A binder for this site on a metallo-beta-lactamase has to cover exposed methionine, phenylalanine and proline side chains while accommodating the histidines, aspartates and arginines among them. Most of these sit on loops, and burying the greasy groups risks cutting their polar neighbours off from water. Our binder is a nanobody, numbered sequentially along its chain rather than by an antibody scheme. All structures and binding effects here are computed, not measured, and may be mistaken.

Target sequence: MKIEKILEPSFGENMYILVDEETKKCAVVDPGGAEDKILNYIKNNGLTLEYILLTHGHGDHIGAVKSIREKTGAKVVAHTDEKELLNDNRKNLSCMMPHCGPQELDADIYVNDKEKLTLGNLKLSFIHTPGHTKGGMCIRVNDDMFTGDTLFAGSIGRTDFIGGSYKELEKSLKKLSKYENDVKIHPGHGPSSTLGIEKTSNPYMSR

Starting nanobody: DVQLVESGGGLVQPGGSLRLSCAASESLYNLPLMAWYRQGPGEQRELVAVITLGSDTKYADSVKGRFTISRDNAKNMVYLLMSNLRPEDTAVYYCNRMFMGPWGQGTQVTVSS

Modelled complex:
């Protein structure tokens, strides 16, 4: 298994390519922009893109979804509670994103908490973590977790946009704290960390 | 965490101009997506302007053509130049990272004759 991080240079958003090296199948996580970087990586490594995985539906995470889906046929995956945000460019704030313009989209596969999908020989687990958005989710594969804008290294996502709730985010962080300390987190913004580090040093997780 | 301090608000007549400033406690090279928000009396906070690290911009329809967002990355400053101000532009103005918190105190702009 390989995880490639691609920084979207305009938004400072972390995009990821999750690769099953045995089957050459891959998924992209939160393609906020720079679709040519993603598509070139896929081509240059002989990969087949199966999924576009969305931790949540804010404009800086979805800006390249339509282009990548049209060019590859990959299936868009989101939590069922994120549909309203994805469908409305004002609610997801894509109407205010430079370059990409308003985005209104739908997922091909809507998942719920604890559901799983297969990427080649890899098993993807979906963890509903509302608070930054209603349908925010983390995606676990082996000892890695894509946390989107739920959990950052040393911080958390803001909760004052439409569908946000600090109470829900607190519950979501408690849910994440039950996972193993050696799980590596890959957030939507900023550096990677581990759950063990965040449980001890993150002001919103350490208690 | 990042601290953002807004300044430059005040009382101005309709049709007037004002420049708001936002000082960041961290290098703006680490804050690639910056925004100005405003909150009028009894209203929800609204996004009015966005700027990327490369100085690409987007504006809400209500301010397009009248407001200009800019950034000086060397000075860790973000600006909002407001021209042709109207009474409905009266609000507390906040600068922030577009998708991250927390909020500063803001700076009051009052457009009145």

At the outset, the nanobody's CDR1 loop rests on the target's Phe11 and Gly12, and CDR2 lies along Met96, Pro98 and His99. CDR3 reaches the pocket around His58, Asp60 and His189, while framework residues meet Arg158, Asp160 and Phe161. Each variant is built on the current lead, initially this design, and its mutations are kept only if it becomes the new lead.

## Variant 1: positions 59 and 98

For tyrosine 59 to threonine with methionine 98 to glutamine, the predicted verdict is a setback. Position 59 only grazes the target's Met96 with either residue. In CDR3, Met98 lies against the target's Met96 and Met97, whereas Gln98 hardly reaches Met97. A polar amide probably suits this greasy patch poorly, though the paired mutations cannot be separated.

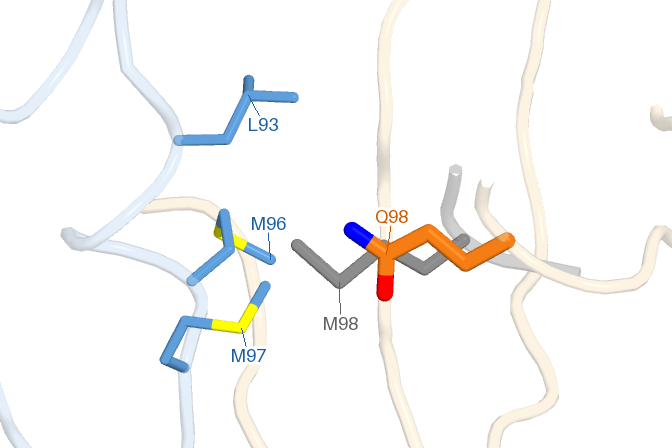
Methionine 98 to glutamine near the target's Leu93, Met96 and Met97, with the old side chain gray, the new one orange and target residues blue. Here and below, any dashes link polar atoms that lie close in one sampled model; the description keeps to bonds found in a majority of the models.

## Variant 2: positions 97 and 100

With arginine 97 to tyrosine and methionine 100 to tryptophan, the modelled interaction is undermined. Both original CDR3 residues make backbone hydrogen bonds to the target's Arg158, and neither replacement does, although the binder's Met98 picks one up. Trp100 keeps the target's Phe152 but loses His189. The bulky rings may shift the loop.

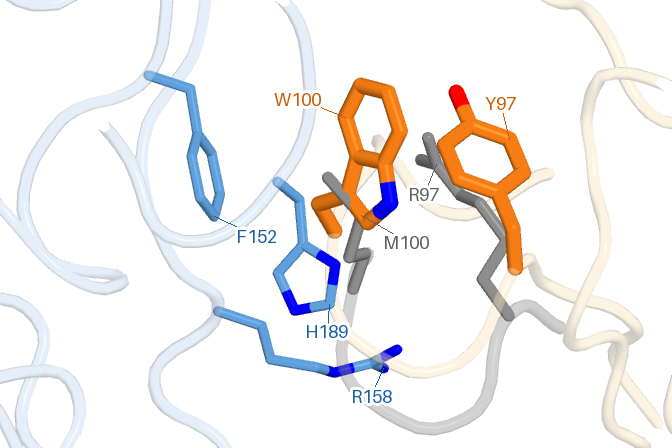
Arginine 97 to tyrosine and methionine 100 to tryptophan, with the target's Phe152, Arg158 and His189.

## Variant 3: positions 54, 98 and 100

Set against the current lead, the variant with glycine 54 to lysine, methionine 98 to leucine and methionine 100 to glycine has inferior predicted binding. Position 54 makes no lasting contact either way. Leu98 retains the target's Met97 but not Met96. Gly100 preserves the backbone bond to Arg158 but has no side chain to cover Phe152 and His189, so lost nonpolar contact is a plausible cause.

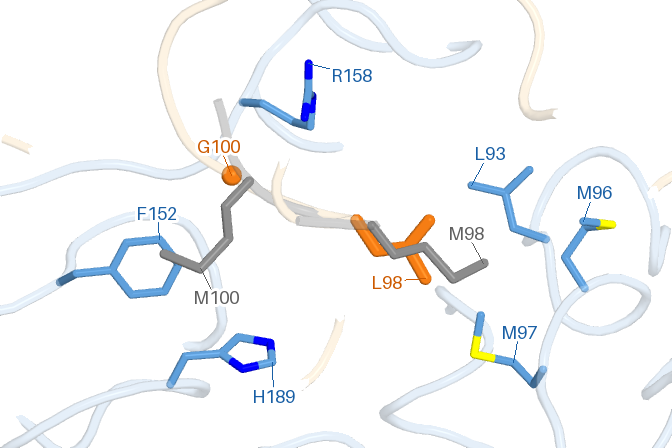
Methionine 98 to leucine and methionine 100 to glycine, with the target's Leu93, Met96, Met97, Phe152, Arg158 and His189.

## Variant 4: position 33

What leucine 33 to tyrosine does is reduce predicted binding. In CDR1, Leu33 touches the target's Phe11, and Tyr33 extends to Ser10 and Pro98 as well. Elsewhere, however, the binder's Pro32 leaves Gly12, Val50 leaves Pro98 and Phe99 leaves His58. Fitting in the ring and its hydroxyl may displace these other contacts.

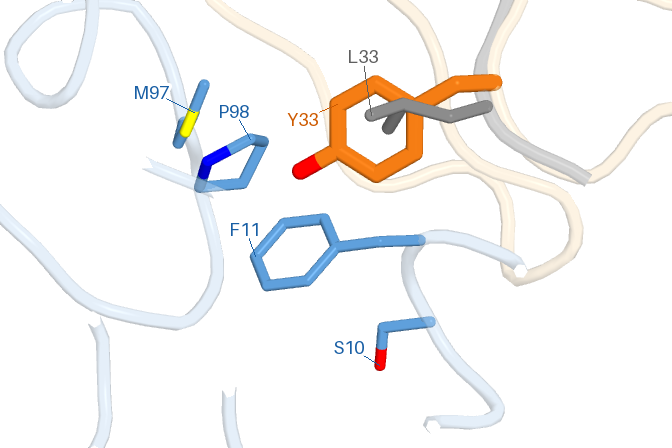
Leucine 33 to tyrosine, with the target's Ser10, Phe11, Met97 and Pro98.

## Variant 5: positions 33, 59 and 102

Combining leucine 33 to phenylalanine, tyrosine 59 to glutamine and proline 102 to methionine is likely an improvement. Phe33 keeps the target's Phe11 and adds Met97 and Pro98, a nonpolar cluster suited to a ring without a hydroxyl. Gln59 still only brushes Met96, and Met102 just reaches Tyr204. The binder's Met98 trades Met97 for Leu93, and Met100 loses His189. No single mutation can take the credit, and all three enter the new lead.

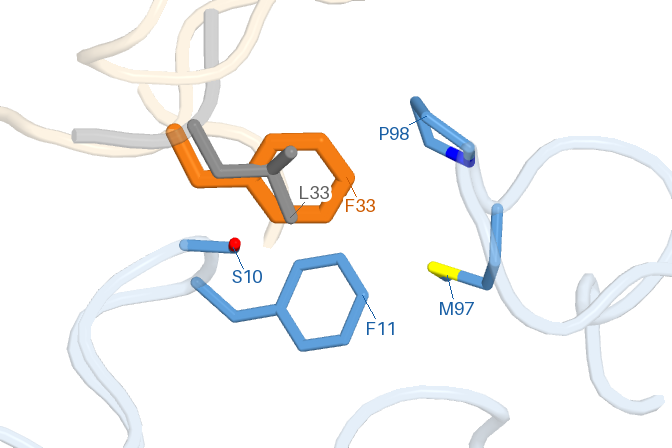
Leucine 33 to phenylalanine, with the target's Ser10, Phe11, Met97 and Pro98.

## Variant 6: positions 53 and 100

For leucine 53 to phenylalanine with methionine 100 to isoleucine, the prediction is a setback. CDR2 position 53 remains at the fringe of the target's Pro9 and Ser10. Ile100 touches both Phe152 and His189, where the current lead's methionine touches only Phe152, so the contacts do not explain the loss.

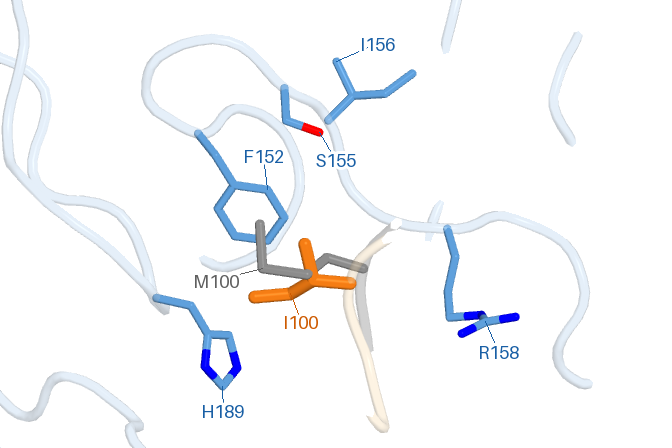
Methionine 100 to isoleucine, with the target's Phe152, Ser155, Ile156, Arg158 and His189.

## Variant 7: positions 50 and 57

Through valine 50 to phenylalanine and threonine 57 to isoleucine, the predicted interaction is severely undermined. In the current lead, Val50 sits against the target's Met96 and Pro98, while Thr57 scarcely meets Pro98. The variant has no reliable modelled placement, so its contacts are unknown. One guess is that a ring overfills the space valine occupies.

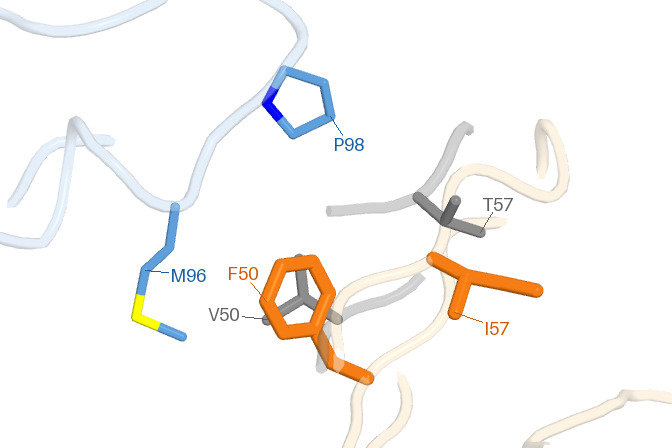
Valine 50 to phenylalanine and threonine 57 to isoleucine, with the target's Met96 and Pro98.

## Variant 8: positions 52 and 58

Compared with the current lead, threonine 52 to glutamate plus lysine 58 to serine gives far inferior predicted binding. Glu52 gives up the target's Ser10 and hydrogen-bonds to His99, while Ser58 keeps lysine's partners, Met96 and Pro98. Meanwhile, the binder's Phe33 and Val50 lose Pro98, and Asp56 stops packing against His99. The new bonds may come at the expense of packing, and a second acid near Asp56 could add repulsion.

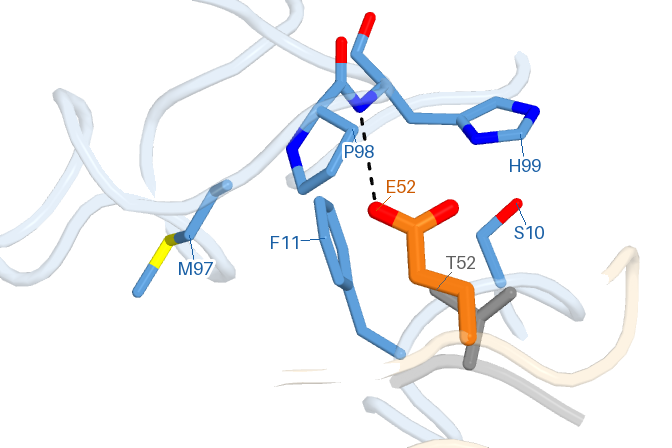
Threonine 52 to glutamate, with the target's Ser10, Phe11, Met97, Pro98 and His99.

## Variant 9: position 98

The effect of methionine 98 to leucine, now alone, is to reduce predicted binding. Met98 contacts the target's Leu93, and Leu98 contacts Met97 instead. Both side chains are hydrophobic, which suggests that shape matters: an unbranched, flexible methionine may settle where leucine fits less well.

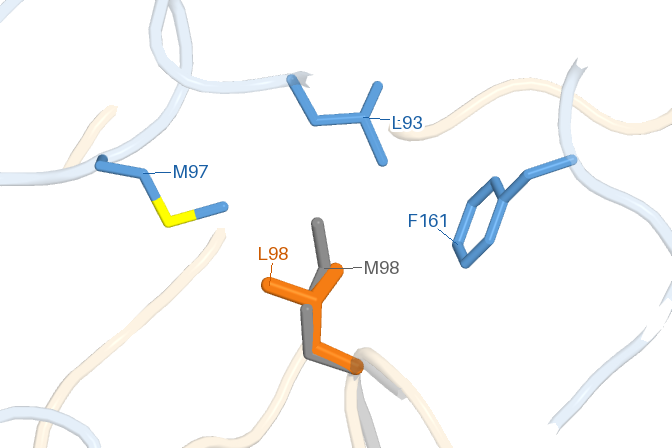
Methionine 98 to leucine, with the target's Leu93, Met97 and Phe161.

## Variant 10: position 99

Phenylalanine 99 to tryptophan is likely an improvement. Phe99 occupies the pocket lined by the target's His58, Asp60, Leu93, Met97, His132 and Phe161. Trp99 keeps these partners, reaches His189, hydrogen-bonds to Asp60 and makes a backbone-to-backbone bond with Arg158. The indole seems suited to this mixed pocket, offering a broad face for packing and an NH for the carboxylate. This variant becomes the current lead.

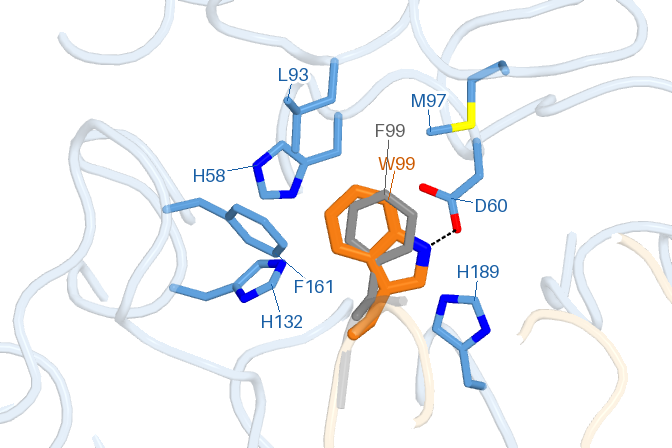
Phenylalanine 99 to tryptophan, with the target's His58, Asp60, Leu93, Met97, His132, Phe161 and His189.

## Variant 11: position 32

For proline 32 to aspartate, the computed result is a setback. Pro32 rests on the target's Phe11 and Gly12, but Asp32 makes only glancing contact, and the neighbouring Phe33 loses the target's Pro98. A carboxylate probably prefers water to this nonpolar surface.

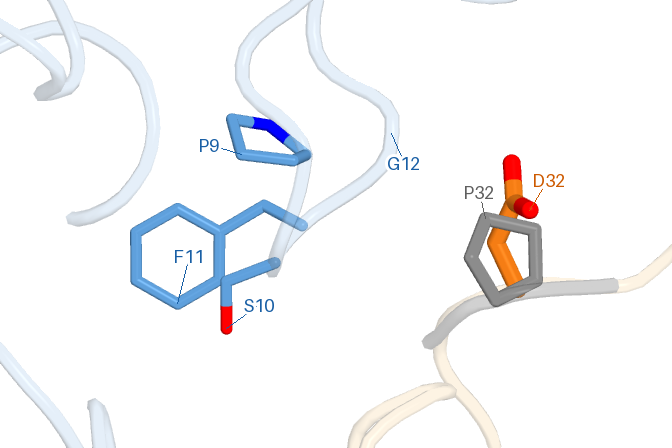
Proline 32 to aspartate, with the target's Pro9, Ser10, Phe11 and Gly12.

## Variant 12: position 56

Owing to aspartate 56 to tyrosine, the modelled interaction is undermined. Both residues lie against the target's Pro98 and His99, but only aspartate hydrogen-bonds to His99. The binder's Pro32 also loses Gly12. Aromatic contact apparently cannot replace a short, well-placed polar group here.

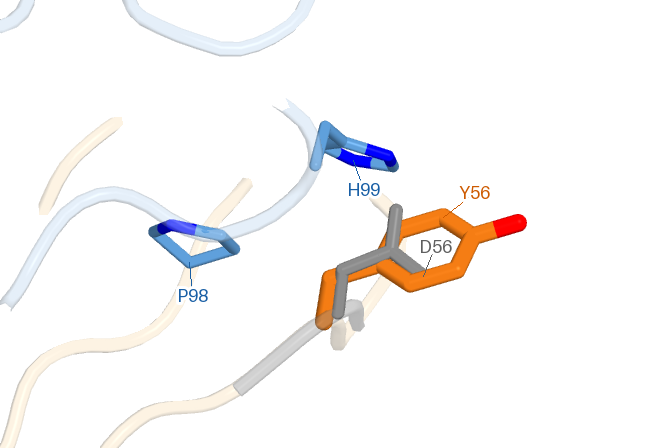
Aspartate 56 to tyrosine, with the target's Pro98 and His99.

## Variant 13: position 33

The phenylalanine 33 to leucine variant is set against the current lead, and its predicted binding is about the same. Leu33 merely skims the target's Phe11 and gives up Met97 and Pro98. The binder's Met98 takes up Met97 and Ala60 reaches Met96, perhaps compensating. The ring's wider reach therefore seems dispensable in this background, and Phe33 stays without a clear advantage.

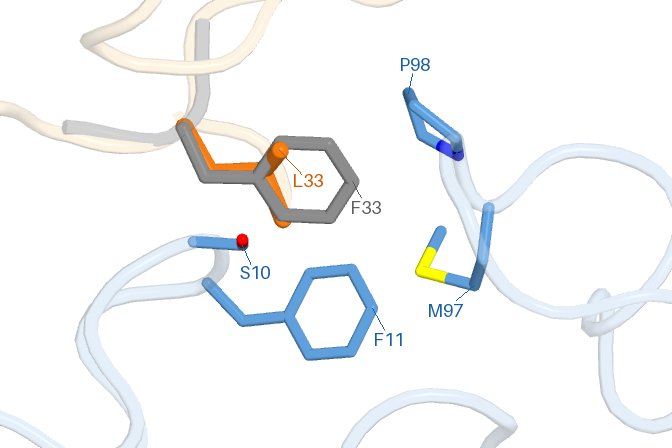
Phenylalanine 33 to leucine, with the target's Ser10, Phe11, Met97 and Pro98.

## Variant 14: positions 56, 58 and 98

What aspartate 56 to serine, lysine 58 to tyrosine and methionine 98 to phenylalanine do together is sharply reduce predicted binding. In the current lead, Asp56 bonds to the target's His99, Lys58 lies on Met96 and Pro98, and Met98 meets Arg158 and Phe161. The variant cannot be placed with confidence, leaving the cause uncertain, though it alters CDR2 and CDR3 contacts at once.

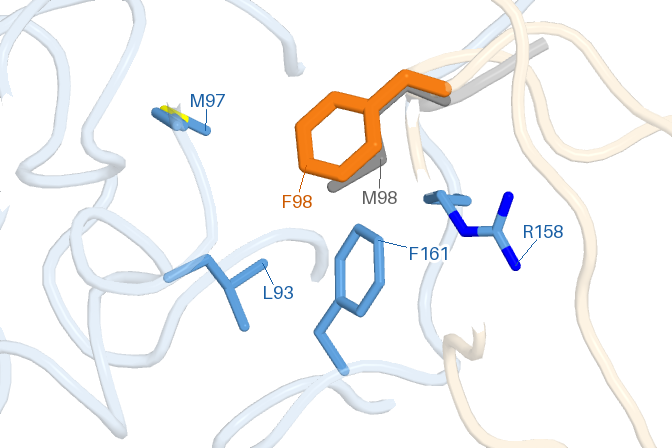
Methionine 98 to phenylalanine, with the target's Leu93, Met97, Arg158 and Phe161.

## Variant 15: positions 57, 59 and 100

Threonine 57 to tyrosine, glutamine 59 to phenylalanine and methionine 100 to tryptophan are together likely a large setback. Positions 57 and 59 remain peripheral. Trp100 keeps the target's His189 but loses Phe152 and the backbone bond to Arg158. The binder's Arg97 also loses its bond to Arg158, which now meets Tyr37, and Asp61 loses a salt bridge to the target's Arg90. As in variant 2, bulk at position 100 may unsettle CDR3.

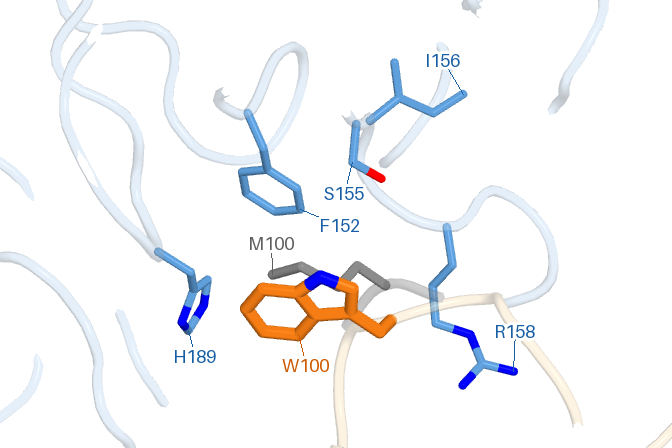
Methionine 100 to tryptophan, with the target's Phe152, Ser155, Ile156, Arg158 and His189.

## Variant 16: positions 33 and 99

For phenylalanine 33 to isoleucine with tryptophan 99 to phenylalanine, the predicted verdict is a setback. Ile33 holds only the target's Phe11. Phe99 stays in the pocket but loses His132, His189 and the hydrogen bonds to Asp60 and Arg158. Given variant 10, position 99 probably accounts for at least part of the decline.

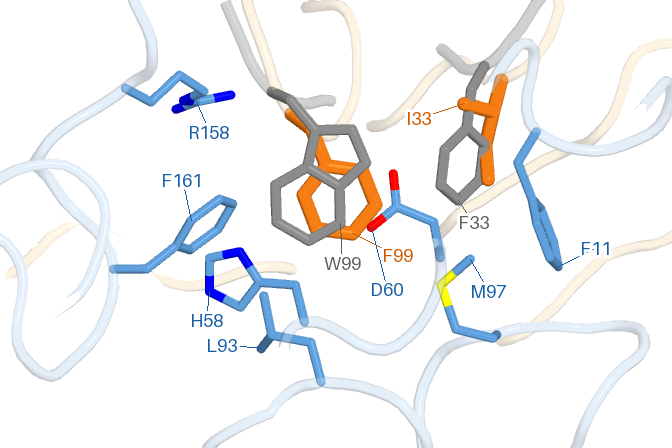
Phenylalanine 33 to isoleucine and tryptophan 99 to phenylalanine, with the target's Phe11, His58, Asp60, Leu93, Met97, Arg158 and Phe161.

## Variant 17: positions 33, 59 and 99

With phenylalanine 33 to leucine, glutamine 59 to tyrosine and tryptophan 99 to phenylalanine, the computed interaction is undermined. Leu33 touches only the target's Phe11, Tyr59 stays marginal, and Phe99 again lacks the bonds to Asp60 and Arg158. Since leucine 33 alone is roughly neutral, losing tryptophan is the likeliest cause, though position 59 may contribute.

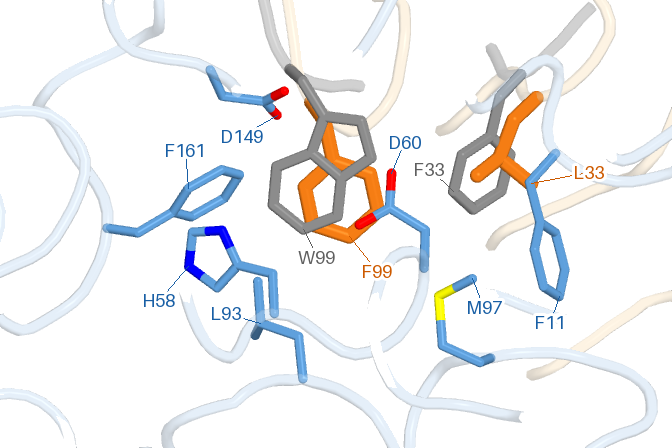
Phenylalanine 33 to leucine and tryptophan 99 to phenylalanine, with the target's Phe11, His58, Asp60, Leu93, Met97, Asp149 and Phe161.

## Variant 18: positions 32 and 102

Against the current lead, proline 32 to isoleucine with methionine 102 to glutamate shows superior predicted binding. Ile32 preserves the nonpolar contact with the target's Phe11 and Gly12. Glu102 hydrogen-bonds to Tyr204, which methionine only brushes, and a carboxylate is a good acceptor for a tyrosine hydroxyl. Either mutation could supply the gain, and both are kept.

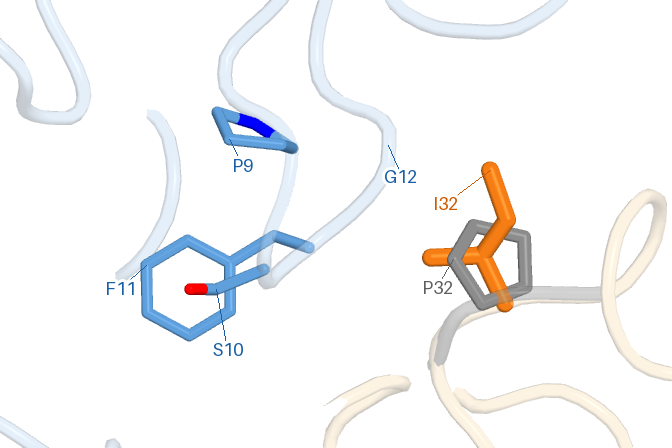
Proline 32 to isoleucine, with the target's Pro9, Ser10, Phe11 and Gly12.

## What this target wants

Variant 18 is the best design overall, with a confidently modelled interface and far better predicted binding than the start. It carries Ile32, Phe33, Gln59, Trp99 and Glu102.

Final nanobody: DVQLVESGGGLVQPGGSLRLSCAASESLYNLIFMAWYRQGPGEQRELVAVITLGSDTKQADSVKGRFTISRDNAKNMVYLLMSNLRPEDTAVYYCNRMWMGEWGQGTQVTVSS

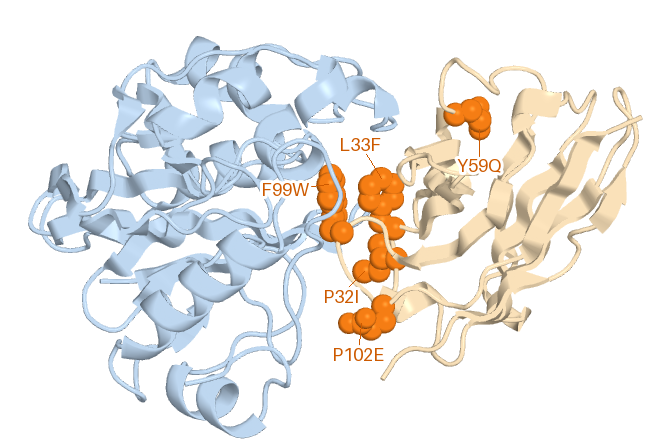
The whole final complex, with the target pale blue, the binder pale orange and side chains that differ from the start as orange spheres.

The predictions most clearly favor tryptophan at binder position 99, filling the pocket and bonding to the target's Asp60. Around it, they favor flexible methionines at 98 and 100 and a CDR3 backbone that hydrogen-bonds to Arg158. Glutamate at 102 appears to suit Tyr204, although it is never tested alone.

The target's Phe11 calls for nonpolar partners: isoleucine or proline at 32, and phenylalanine or leucine at 33. Along Met96, Pro98 and His99, the predictions favor keeping the binder's Val50, Thr52, Asp56 and Lys58, with direct evidence only for the aspartate. Framework residues Tyr37, Arg45, Leu47 and Trp103 complete the interface, including a salt bridge from Arg45 to the target's Asp160, but are never varied.

The changes to avoid, on these predictions, are aspartate at 32, tyrosine at 33 or 56, and leucine at 98. Evidence from combined mutations also argues against bulky rings at 50, 98 or 100, and against glutamate at 52 paired with serine at 58.